The most distinctive feature of this site is a tryptophan: a broad, flat, greasy side chain on a helix of BolA, a bacterial protein linked to cell shape and stress responses. The binder is an antibody Fv, made of a heavy chain (HC) and a light chain (LC), and the question is which side chains suit the surface around that tryptophan.

Everything said here about structure or binding was computed by a prediction model; none of it was measured at a laboratory bench.

Target, BolA: MDAATVEALLQADLADCEFVVNGEGANYDITVVGDVFEGLRPVQRQQRVYAALSDTIASGDIHAVNIRTYTRAQWQQQSQG

Starting antibody, HC and LC: VH: EVQLVESGGGLVQPGGSLRLSCAASEFTISNYKMSWVRQAPGKGLEWVSVILTSGLTYYADSVKGRFTISRDNSKNTLYLQMNSLRAEDTGVYYCARNNIFYLDYWGQGTLVTVSS VL: DIQMTQSPSSLSASVGDRVTITCQASQDKKLLVNWYQQKPGKAPKLLIFDVNPLRTGVPSRFSASGSGTDFTFTISSLQPEDIATYYCHQSSSKSWTFGQGTRLEIK

Modelled complex:
Amino acid sequence: MDAATVEALLQADLADCEFVVNGEGANYDITVVGDVFEGLRPVQRQQRVYAALSDTIASGDIHAVNIRTYTRAQWQQQSQG
Amino acid sequence: EVQLVESGGGLVQPGGSLRLSCAASEFTISNYKMSWVRQAPGKGLEWVSVILTSGLTYYADSVKGRFTISRDNSKNTLYLQMNSLRAEDTGVYYCARNNIFYLDYWGQGTLVTVSS
Amino acid sequence: DIQMTQSPSSLSASVGDRVTITCQASQDKKLLVNWYQQKPGKAPKLLIFDVNPLRTGVPSRFSASGSGTDFTFTISSLQPEDIATYYCHQSSSKSWTFGQGTRLEIK
């Protein structure tokens, strides 16, 4: 699997989000920024992102993902520092 | 300091091809989205293309199918291959670094003139 | 695609005046809008990113705000060195759009 394919899967399922995807093979670092995460608890945010990748995780093409999620407001606060 | 230096601009006839280069220094190009932005003489800024950190690419409709953005991470260099050039492609082409939502560093541009 | 409609197209003001430029998005996508300054013969320069934060080194007379489809850029007290064309900008993974620009002159 490559990072471009991982990001394409994310974009297909999370249409109004922005992504930073780094990694190769079976291990990826993923940052997702979008307001789909408003009102979601951390576990729910993780689950929402995993849903976009569920088939590739089940097939074993992806083993490990490190996922960070932000609303647009949270991203704005974080990027000021 | 972060620097972006474009090269490869010049005079070319309609239907011709040109390859632009953008050499990056003081940062690793693959860690950022990278864009080409152009400006026709006396006109505003027009986004042309972006390459994402993942390697996904996107293009403005006006250049889709004719232009190809790419990078060579070993040379820390961004490219724009321009084919089937038209007079309306004339302008200054800027290379810019993206920080997800904004363009924080810009090169000084390279002029492309498409004219018979 | 999201279009950014910037107004006015040109503006003439006196030193010390408050200057306001607006930018309207064609859709409400909770955009993070950025503002660039371009002086004649120079590359554009980022002033304001992510709606309102100022880039380091940008004077405090510059500010911006907005939400939904309406975004505003303000110079609180115009200075001679602020003569430039100003652009609003939004970007996403698939769409990158600039306003058409506002040319600012001193009377």

Residues are numbered sequentially along each chain as shown, not by an antibody numbering scheme. The tryptophan is target Trp75. In the starting model, HC Phe101 lay against it and also touched target Glu18, Val33 and Arg72, while HC Ile100 reached both Trp75 and Val20. Nearby, HC Ser54 and HC Leu56 met a helix containing target Ala3, Ala4 and Glu7. The LC covered the other side, near target Asp35, Gln76, Ser79 and Gln80. The surface is therefore mixed: greasy patches broken up by acidic and polar groups.

Each candidate below was built on the current lead, which at first was the starting antibody.

## HC Ile100Pro

The first edit was in CDR-H3, where HC Ile100 rested against target Val20 and Trp75.

The HC Ile100Pro variant was scored against the current lead, and its predicted binding was judged worse. The lead stayed as it was. Proline still touched Val20 and Trp75, so the contacts alone don't explain the drop. One likely factor is that proline is a smaller, more rigid residue than isoleucine and fills a greasy patch less fully.

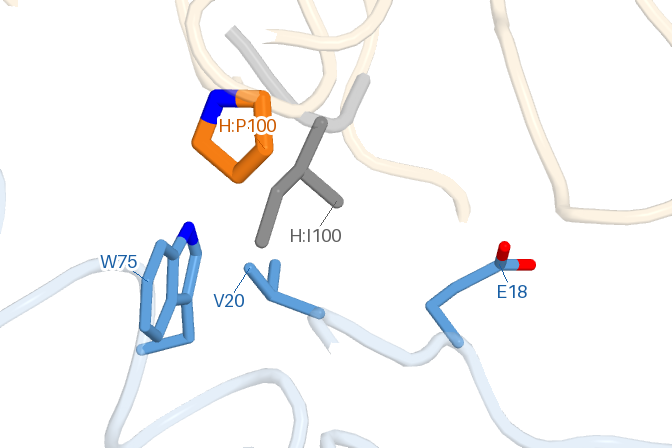
HC Ile100Pro beside target Glu18, Val20 and Trp75, with the old side chain in gray, the new one in orange and the target's residues in blue. These views use one predicted model apiece and draw its polar contacts as dashes; the text goes by what most predictions agree on, which may be fewer bonds.

## HC Ser54Met with HC Phe101Ile

Two edits came together. HC Ser54, in CDR-H2, touched target Ala3 and Glu7, hydrogen-bonded to Glu7, and shared a backbone-to-backbone hydrogen bond with Ala4. HC Phe101, in CDR-H3, was the aromatic residue against Trp75, Glu18, Val33 and Arg72.

The verdict on HC Ser54Met plus HC Phe101Ile was strongly reduced predicted binding, and the lead was kept. The model did not settle on a trustworthy placement for either new side chain. Methionine cannot replace serine's hydroxyl, and isoleucine has no aromatic ring, so either loss might have contributed. This candidate cannot separate them.

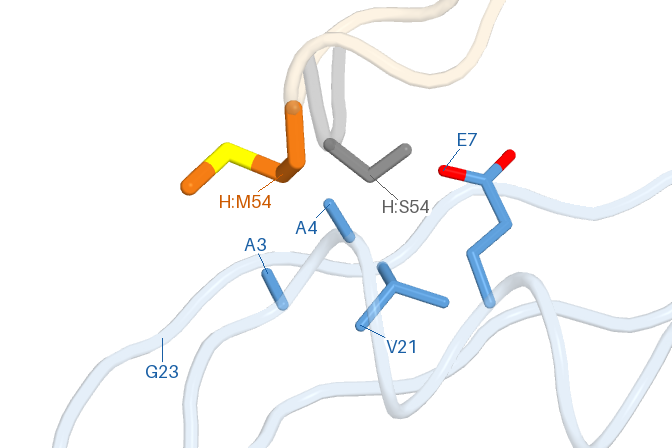
HC Ser54Met with target Ala3, Ala4, Glu7, Val21 and Gly23.

## LC Lys30Asn with LC Val51Ile

LC Lys30, in CDR-L1, formed salt bridges with target Asp35 and Glu38, and its backbone hydrogen-bonded to Arg72. LC Val51, in CDR-L2, came only marginally near Gln76. The edits were LC Lys30Asn and LC Val51Ile.

Judged against the current lead, the pair conferred improved predicted binding, and both edits were carried forward. Asparagine hydrogen-bonded to Asp35 and lay against Arg72, while isoleucine stayed at the margin near Gln76. LC Asp50 and LC Pro53 gained contact with Ser79, though HC Tyr58 lost its hydrogen bond to Gln11. A neutral polar residue may sit more easily than lysine beside the positive charge of Arg72, but the two edits were not tested apart.

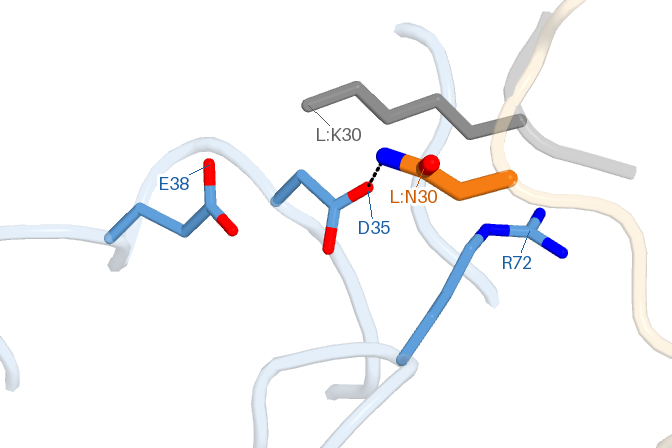
LC Lys30Asn with target Asp35, Glu38 and Arg72.

## HC Tyr58Val with LC Ser92Asn

In the new lead, HC Tyr58 of CDR-H2 only skirted target Gln11, and LC Ser92 of CDR-L3 was similarly peripheral to Glu18. The edits were HC Tyr58Val and LC Ser92Asn.

The model suggested that this pair left affinity for the target lower than before, so neither edit was kept. Valine made no lasting contact, and asparagine hovered near Glu18 and Arg72. HC Thr53 gained contact with Val20, but LC Asn52 lost its hydrogen bond to Gln76 and LC Pro53 its contact with Ser79. Valine has no polar group to offer Gln11, which may have mattered, but the blame cannot be divided between the edits.

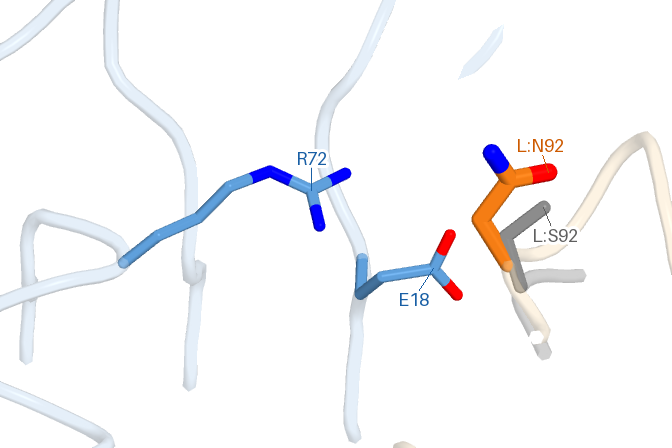
LC Ser92Asn with target Glu18 and Arg72.

## LC Ser93Asn

LC Ser93, in CDR-L3, hydrogen-bonded to target Gln11 and Glu18 through its side chain, and to Glu18 again through its backbone. Here it became asparagine.

The LC Ser93Asn variant was scored against the current lead, and its predicted binding was judged about equivalent. The lead did not change. The backbone hydrogen bond to Glu18 survived, while both side-chain hydrogen bonds disappeared. That suggests the serine hydroxyl contributed little here.

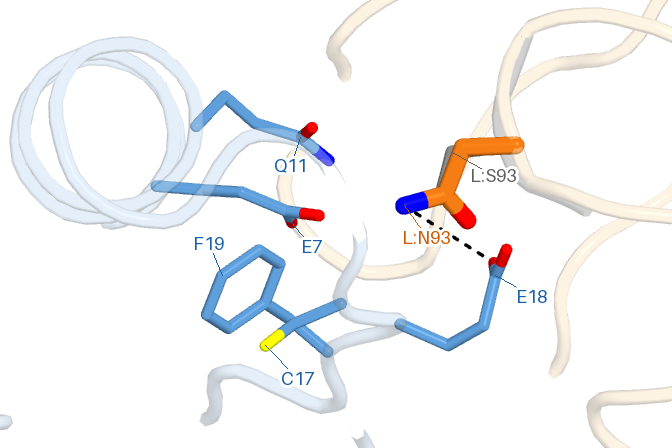
LC Ser93Asn with target Glu7, Gln11, Cys17, Glu18 and Phe19.

## HC Asn31Leu with HC Lys33Leu

Both edits fell in CDR-H1. HC Asn31 had no lasting contact with the target, while HC Lys33 formed a salt bridge with target Glu18. Each became leucine.

The verdict on HC Asn31Leu plus HC Lys33Leu was strongly reduced predicted binding, and the lead was retained. Neither leucine was placed with confidence. The likeliest reason is charge: leucine cannot pair with acidic Glu18 as lysine can. Still, the edits came together, so the cost of losing the lysine alone remains unknown.

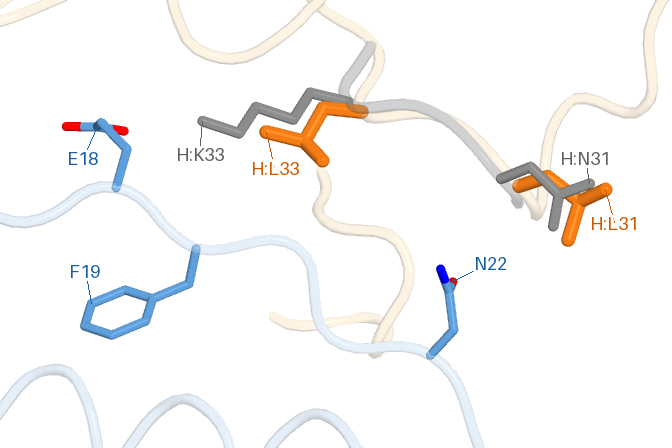
HC Asn31Leu and HC Lys33Leu laid onto the earlier design's pose, with target Glu18, Phe19 and Asn22.

## LC Ser93Ala

LC Ser93 came up again, this time with an edit to alanine, which removes the hydroxyl and adds nothing. As before, the serine side chain hydrogen-bonded to target Gln11 and Glu18, and the backbone to Glu18.

Judged against the current lead, LC Ser93Ala conferred essentially no change in predicted binding, and it was not adopted. Alanine kept only the backbone hydrogen bond to Glu18. Like the asparagine edit, this points to a side chain that could be altered at little predicted cost.

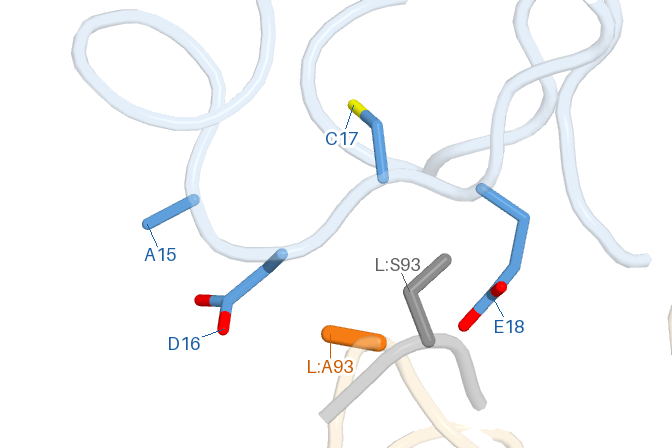
LC Ser93Ala, with the old binder laid onto the new pose, near target Ala15, Asp16, Cys17 and Glu18.

## HC Thr53Val with HC Asn99Lys

HC Thr53, in CDR-H2, used its side chain to hydrogen-bond to the backbone of target Val21. HC Asn99, in CDR-H3, had no lasting contact. The edits were HC Thr53Val and HC Asn99Lys.

The model suggested that the pair left affinity for the target higher than before, and both edits entered the lead. Valine gave up the hydrogen bond and lay against Val20 and Asn22 instead, while HC Lys99 made no lasting contact. Valine's greasier surface plausibly suits Val20, although a share for HC Asn99Lys can't be ruled out.

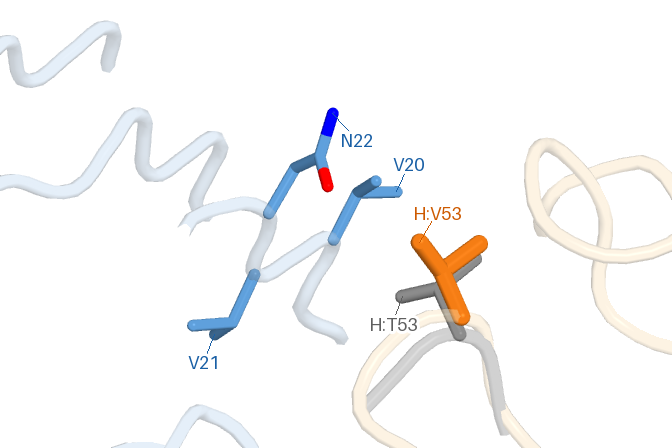
HC Thr53Val with target Val20, Val21 and Asn22.

## LC Trp96Ser

LC Trp96 sat in CDR-L3 but made no lasting contact with the target. The edit replaced this large aromatic residue with small, polar serine.

The LC Trp96Ser variant was scored against the current lead, and its predicted binding was judged better. It became the new lead. Serine made no lasting contact either, so the interface offers no direct explanation. Any benefit was presumably indirect, and the model's contacts don't show how it arose.

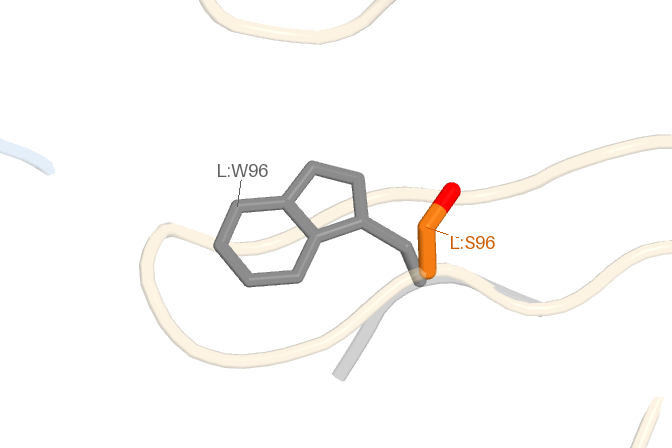
LC Trp96Ser, where no target residue is close enough to be drawn.

## HC Ser54His with LC Ser93Leu

HC Ser54 still touched target Ala3 and Glu7, with hydrogen bonds to Glu7 and the backbone of Ala4. LC Ser93 now hydrogen-bonded to Glu18 through both side chain and backbone. The edits were HC Ser54His and LC Ser93Leu.

The verdict on this pair was reduced predicted binding, and the lead stood. Histidine touched Ala3, Ala4, Glu7 and Val21 and hydrogen-bonded to the backbone of Val21, but the backbone link to Ala4 was gone. Leucine lay against Gln11 and Phe19 and kept its backbone hydrogen bond to Glu18. Elsewhere, HC Lys33 regained a salt bridge with Glu18 and HC Leu52 met Glu7, while HC Leu56 lost Ala4 and LC Lys29 lost its salt bridge with Asp16. Histidine's greater bulk may have disturbed the snug fit around serine, but neither edit can be blamed alone.

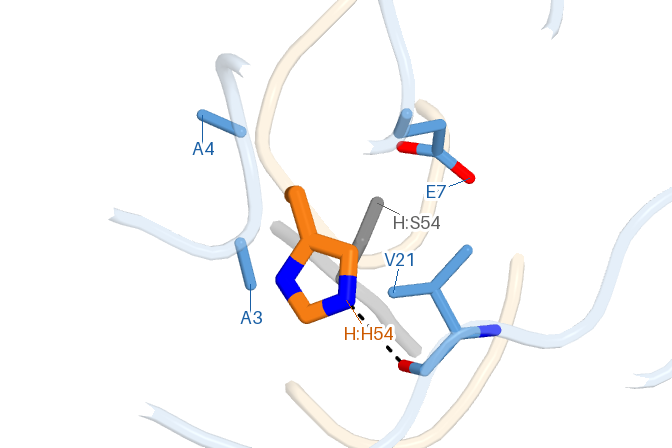
HC Ser54His with target Ala3, Ala4, Glu7 and Val21.

## LC Asp50Leu

LC Asp50, in CDR-L2, touched target Ser79 and hydrogen-bonded to it, while its backbone hydrogen-bonded to Gln76. The edit swapped this acidic residue for leucine.

Judged against the current lead, LC Asp50Leu conferred greatly diminished predicted binding, so it was dropped. The antibody took up a different pose, with leucine against Glu18 and Trp75 and its backbone hydrogen-bonded to Trp75. Leucine's side chain cannot hydrogen-bond to Ser79, which probably helped loosen the original arrangement.

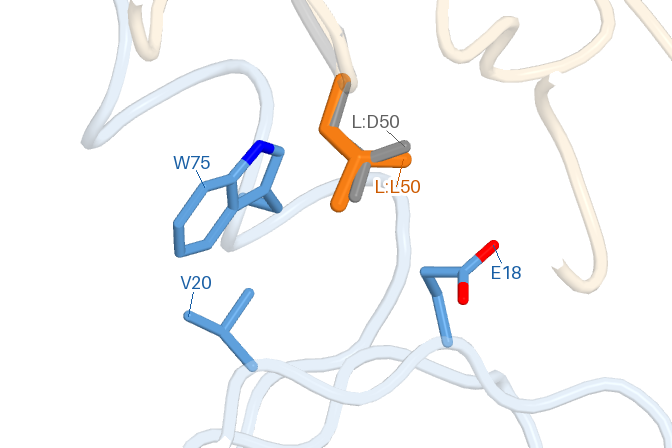
LC Asp50Leu, with the old binder laid onto the new pose, near target Glu18, Val20 and Trp75.

## LC Ser93Asn, on the newer lead

This edit had been tried before, but the lead beneath it had since changed. LC Ser93 now hydrogen-bonded to target Glu18 through side chain and backbone, without the earlier bond to Gln11.

The model suggested that LC Ser93Asn left affinity for the target about where it was, and the lead was unchanged. Once more the backbone hydrogen bond remained and the side-chain bond was lost. The hydroxyl again looked dispensable.

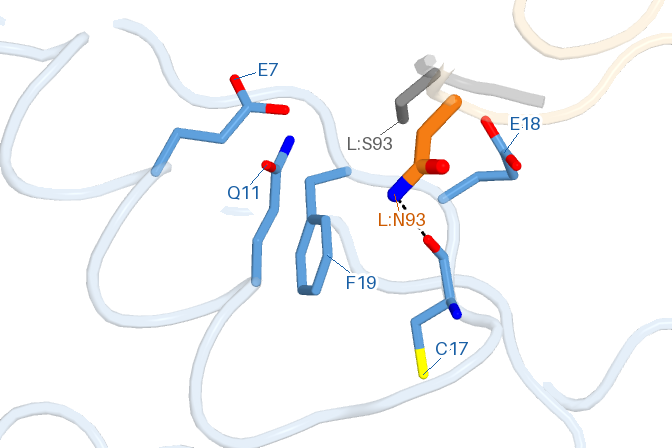
LC Ser93Asn on the newer lead, with target Glu7, Gln11, Cys17, Glu18 and Phe19.

## LC Pro53Leu

LC Pro53, in CDR-L2, rested against target Gln80 at the edge of the LC's contact area. The edit made it leucine.

The LC Pro53Leu variant was scored against the current lead, and its predicted binding was judged about equivalent. It was not carried forward. Leucine touched both Ser79 and Gln80, but LC Leu32 lost contact with Gln76, LC Asp50 lost its packing against Ser79, and LC Asn52 lost a hydrogen bond to Gln80. The gain from a larger greasy side chain may simply have been offset by those losses.

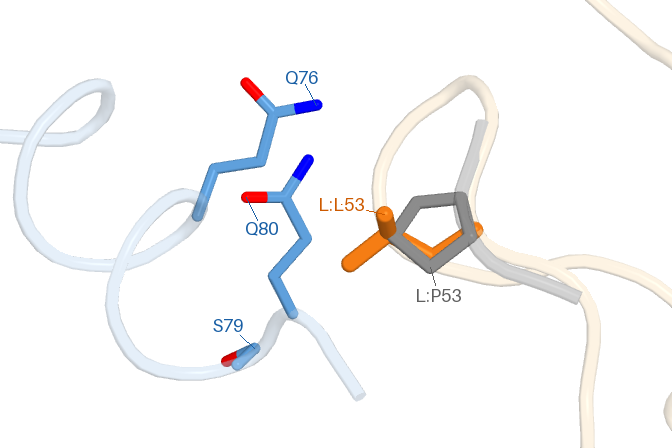
LC Pro53Leu with target Gln76, Ser79 and Gln80.

## LC Ser92Asp

LC Ser92 was a neutral residue at the fringe of target Glu18. The edit gave it a negative charge.

The verdict on LC Ser92Asp was reduced predicted binding, and the serine stayed. The new aspartate sat close to Glu18, which is also acidic. Repulsion between like charges is the probable reason.

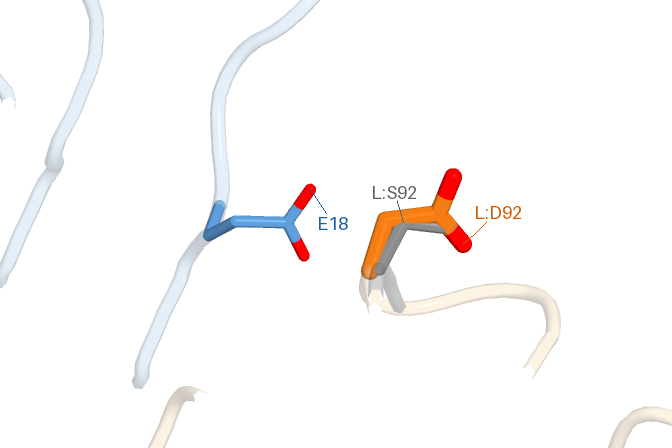
LC Ser92Asp with target Glu18.

## LC Asp50Ile

LC Asp50 still held target Ser79 with its side chain and Gln76 with its backbone. This time the edit was to isoleucine, which is greasy like leucine but branched differently.

Judged against the current lead, LC Asp50Ile conferred greatly diminished predicted binding, and it was rejected. The pose shifted, and isoleucine met Glu18 and Trp75, with a backbone hydrogen bond to Trp75. LC Leu32 gained Arg72, but HC Ser54 lost its contacts with Ala3 and Ala4, and HC Leu56 lost Ala4. As with leucine, the missing polar side chain is the likely cause.

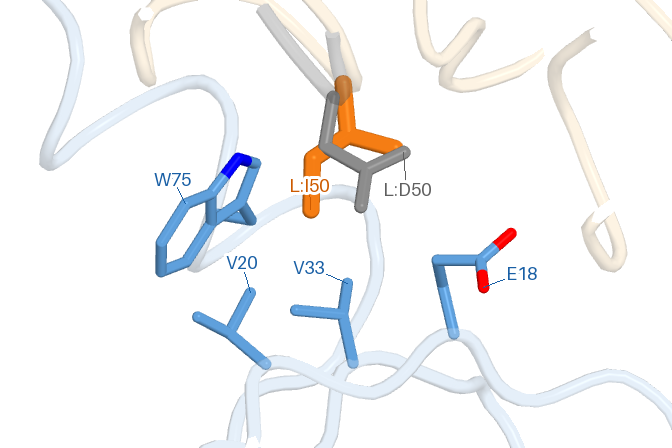
LC Asp50Ile, with the old binder laid onto the new pose, near target Glu18, Val20, Val33 and Trp75.

## HC Ser54Lys

HC Ser54 was again touching target Ala3 and Glu7, hydrogen-bonding to Glu7 and sharing the backbone link with Ala4. The edit introduced lysine, long and positively charged, beside acidic Glu7.

The model suggested that HC Ser54Lys left affinity for the target lower than before, and the lead was kept. Lysine touched Ala3, Glu7 and Asn22, its backbone hydrogen-bonded to Glu7, and its side chain hydrogen-bonded to the backbone of Gly23. Yet HC Leu56 lost Ala4, HC Tyr58 lost Gln11 and LC Lys29 lost Asp16. The larger side chain seems to have gained local contacts at the expense of its neighbors.

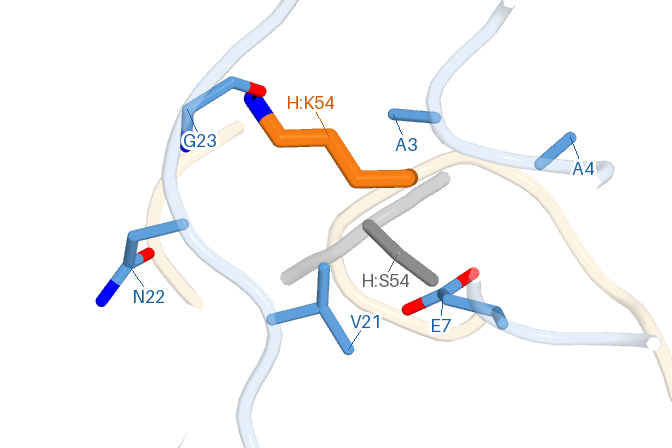
HC Ser54Lys with target Ala3, Ala4, Glu7, Val21, Asn22 and Gly23.

## HC Phe101Leu

HC Phe101 still lay against target Glu18, Val33, Arg72 and Trp75. Replacing it with leucine, on its own this time, kept a greasy side chain but removed the aromatic ring.

The HC Phe101Leu variant was scored against the current lead, and its predicted binding was judged far worse. The phenylalanine remained. Leucine touched only Glu18. LC Phe49 picked up Gln80 and Gly81, but HC Ile100 lost Glu18, LC Leu32 lost Gln76 and LC Asp50 lost its packing against Ser79. Leucine is probably too small, and lacks the flat ring, to cover the same surface.

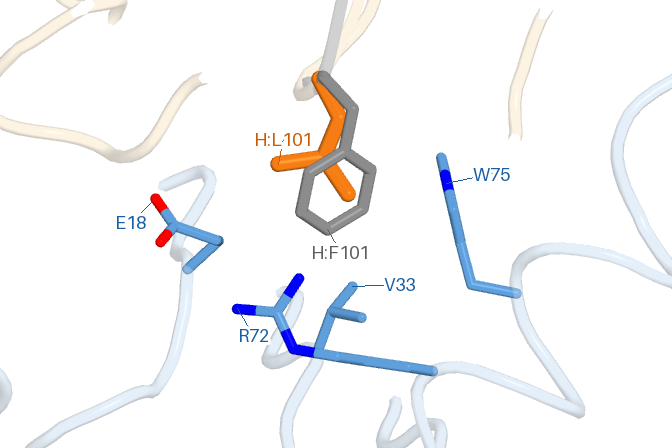
HC Phe101Leu with target Glu18, Val33, Arg72 and Trp75.

## HC Phe101Tyr with LC Lys29His

The edit HC Phe101Tyr kept the aromatic ring against target Glu18, Val33, Arg72 and Trp75 but added a hydroxyl. It came with LC Lys29His, in CDR-L1, where the lysine formed a salt bridge with Asp16.

The verdict on HC Phe101Tyr plus LC Lys29His was strongly reduced predicted binding, so the lead stood. The model gave neither new side chain a reliable position. Tyrosine's polar hydroxyl may be unwelcome in a greasy contact, and histidine carries a positive charge less dependably than lysine. Which edit did more harm is unresolved.

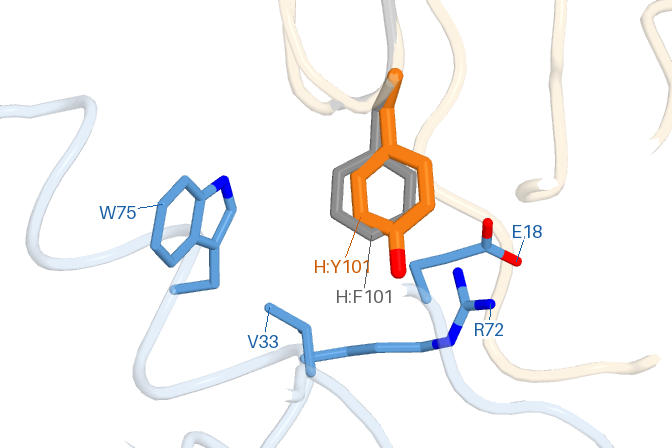
HC Phe101Tyr laid onto the earlier design's pose, with target Glu18, Val33, Arg72 and Trp75.

## The best design

The overall best was the lead that emerged from LC Trp96Ser. It carried five edits: LC Lys30Asn, LC Val51Ile, HC Thr53Val, HC Asn99Lys and LC Trp96Ser. Its binding was predicted to be far better than that of the starting antibody, with moderate confidence in the modelled interface.

Best design, HC and LC: VH: EVQLVESGGGLVQPGGSLRLSCAASEFTISNYKMSWVRQAPGKGLEWVSVILVSGLTYYADSVKGRFTISRDNSKNTLYLQMNSLRAEDTGVYYCARNKIFYLDYWGQGTLVTVSS VL: DIQMTQSPSSLSASVGDRVTITCQASQDKNLLVNWYQQKPGKAPKLLIFDINPLRTGVPSRFSASGSGTDFTFTISSLQPEDIATYYCHQSSSKSSTFGQGTRLEIK

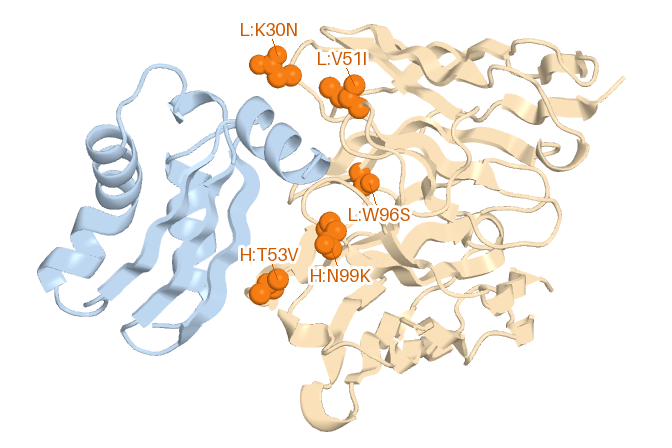
The whole complex, with the target in pale blue, the binder in pale orange and the side chains that differ from the start as orange spheres.

## What this target wants from a binder

The predictions favor a large, greasy aromatic residue at HC 101, against target Trp75, Val33, Arg72 and Glu18. Leucine alone was predicted to be far worse there; isoleucine and tyrosine also fared badly, but in company with other edits. Beside it, isoleucine at HC 100 was favored over proline.

At HC 54, near target Ala3, Ala4 and Glu7, they favor a small polar residue. Lysine alone lowered predicted binding, and the candidates with methionine or histidine agreed, though each included a second edit. At HC 53, a compact greasy residue facing Val20 looks promising, with some doubt because HC Asn99Lys arrived with it.

On the LC, aspartate at position 50 stands out: its side chain holds Ser79, and both greasy replacements were predicted to be far worse. Asparagine at LC 30 appears to suit Asp35 and Arg72, although LC Val51Ile came with it.

Near acidic Glu18, the predictions disfavor adding negative charge at LC 92. Keeping lysine at HC 33 and LC 29, close to Glu18 and Asp16, seems prudent, but neither was tested alone, and their salt bridges were not present in every model. LC 93 tolerated asparagine and alanine, and LC 53 tolerated leucine, so these positions offer some freedom.

Finally, LC Trp96Ser was predicted to help without touching the target. Contacts are a useful guide to this site, but they don't account for everything.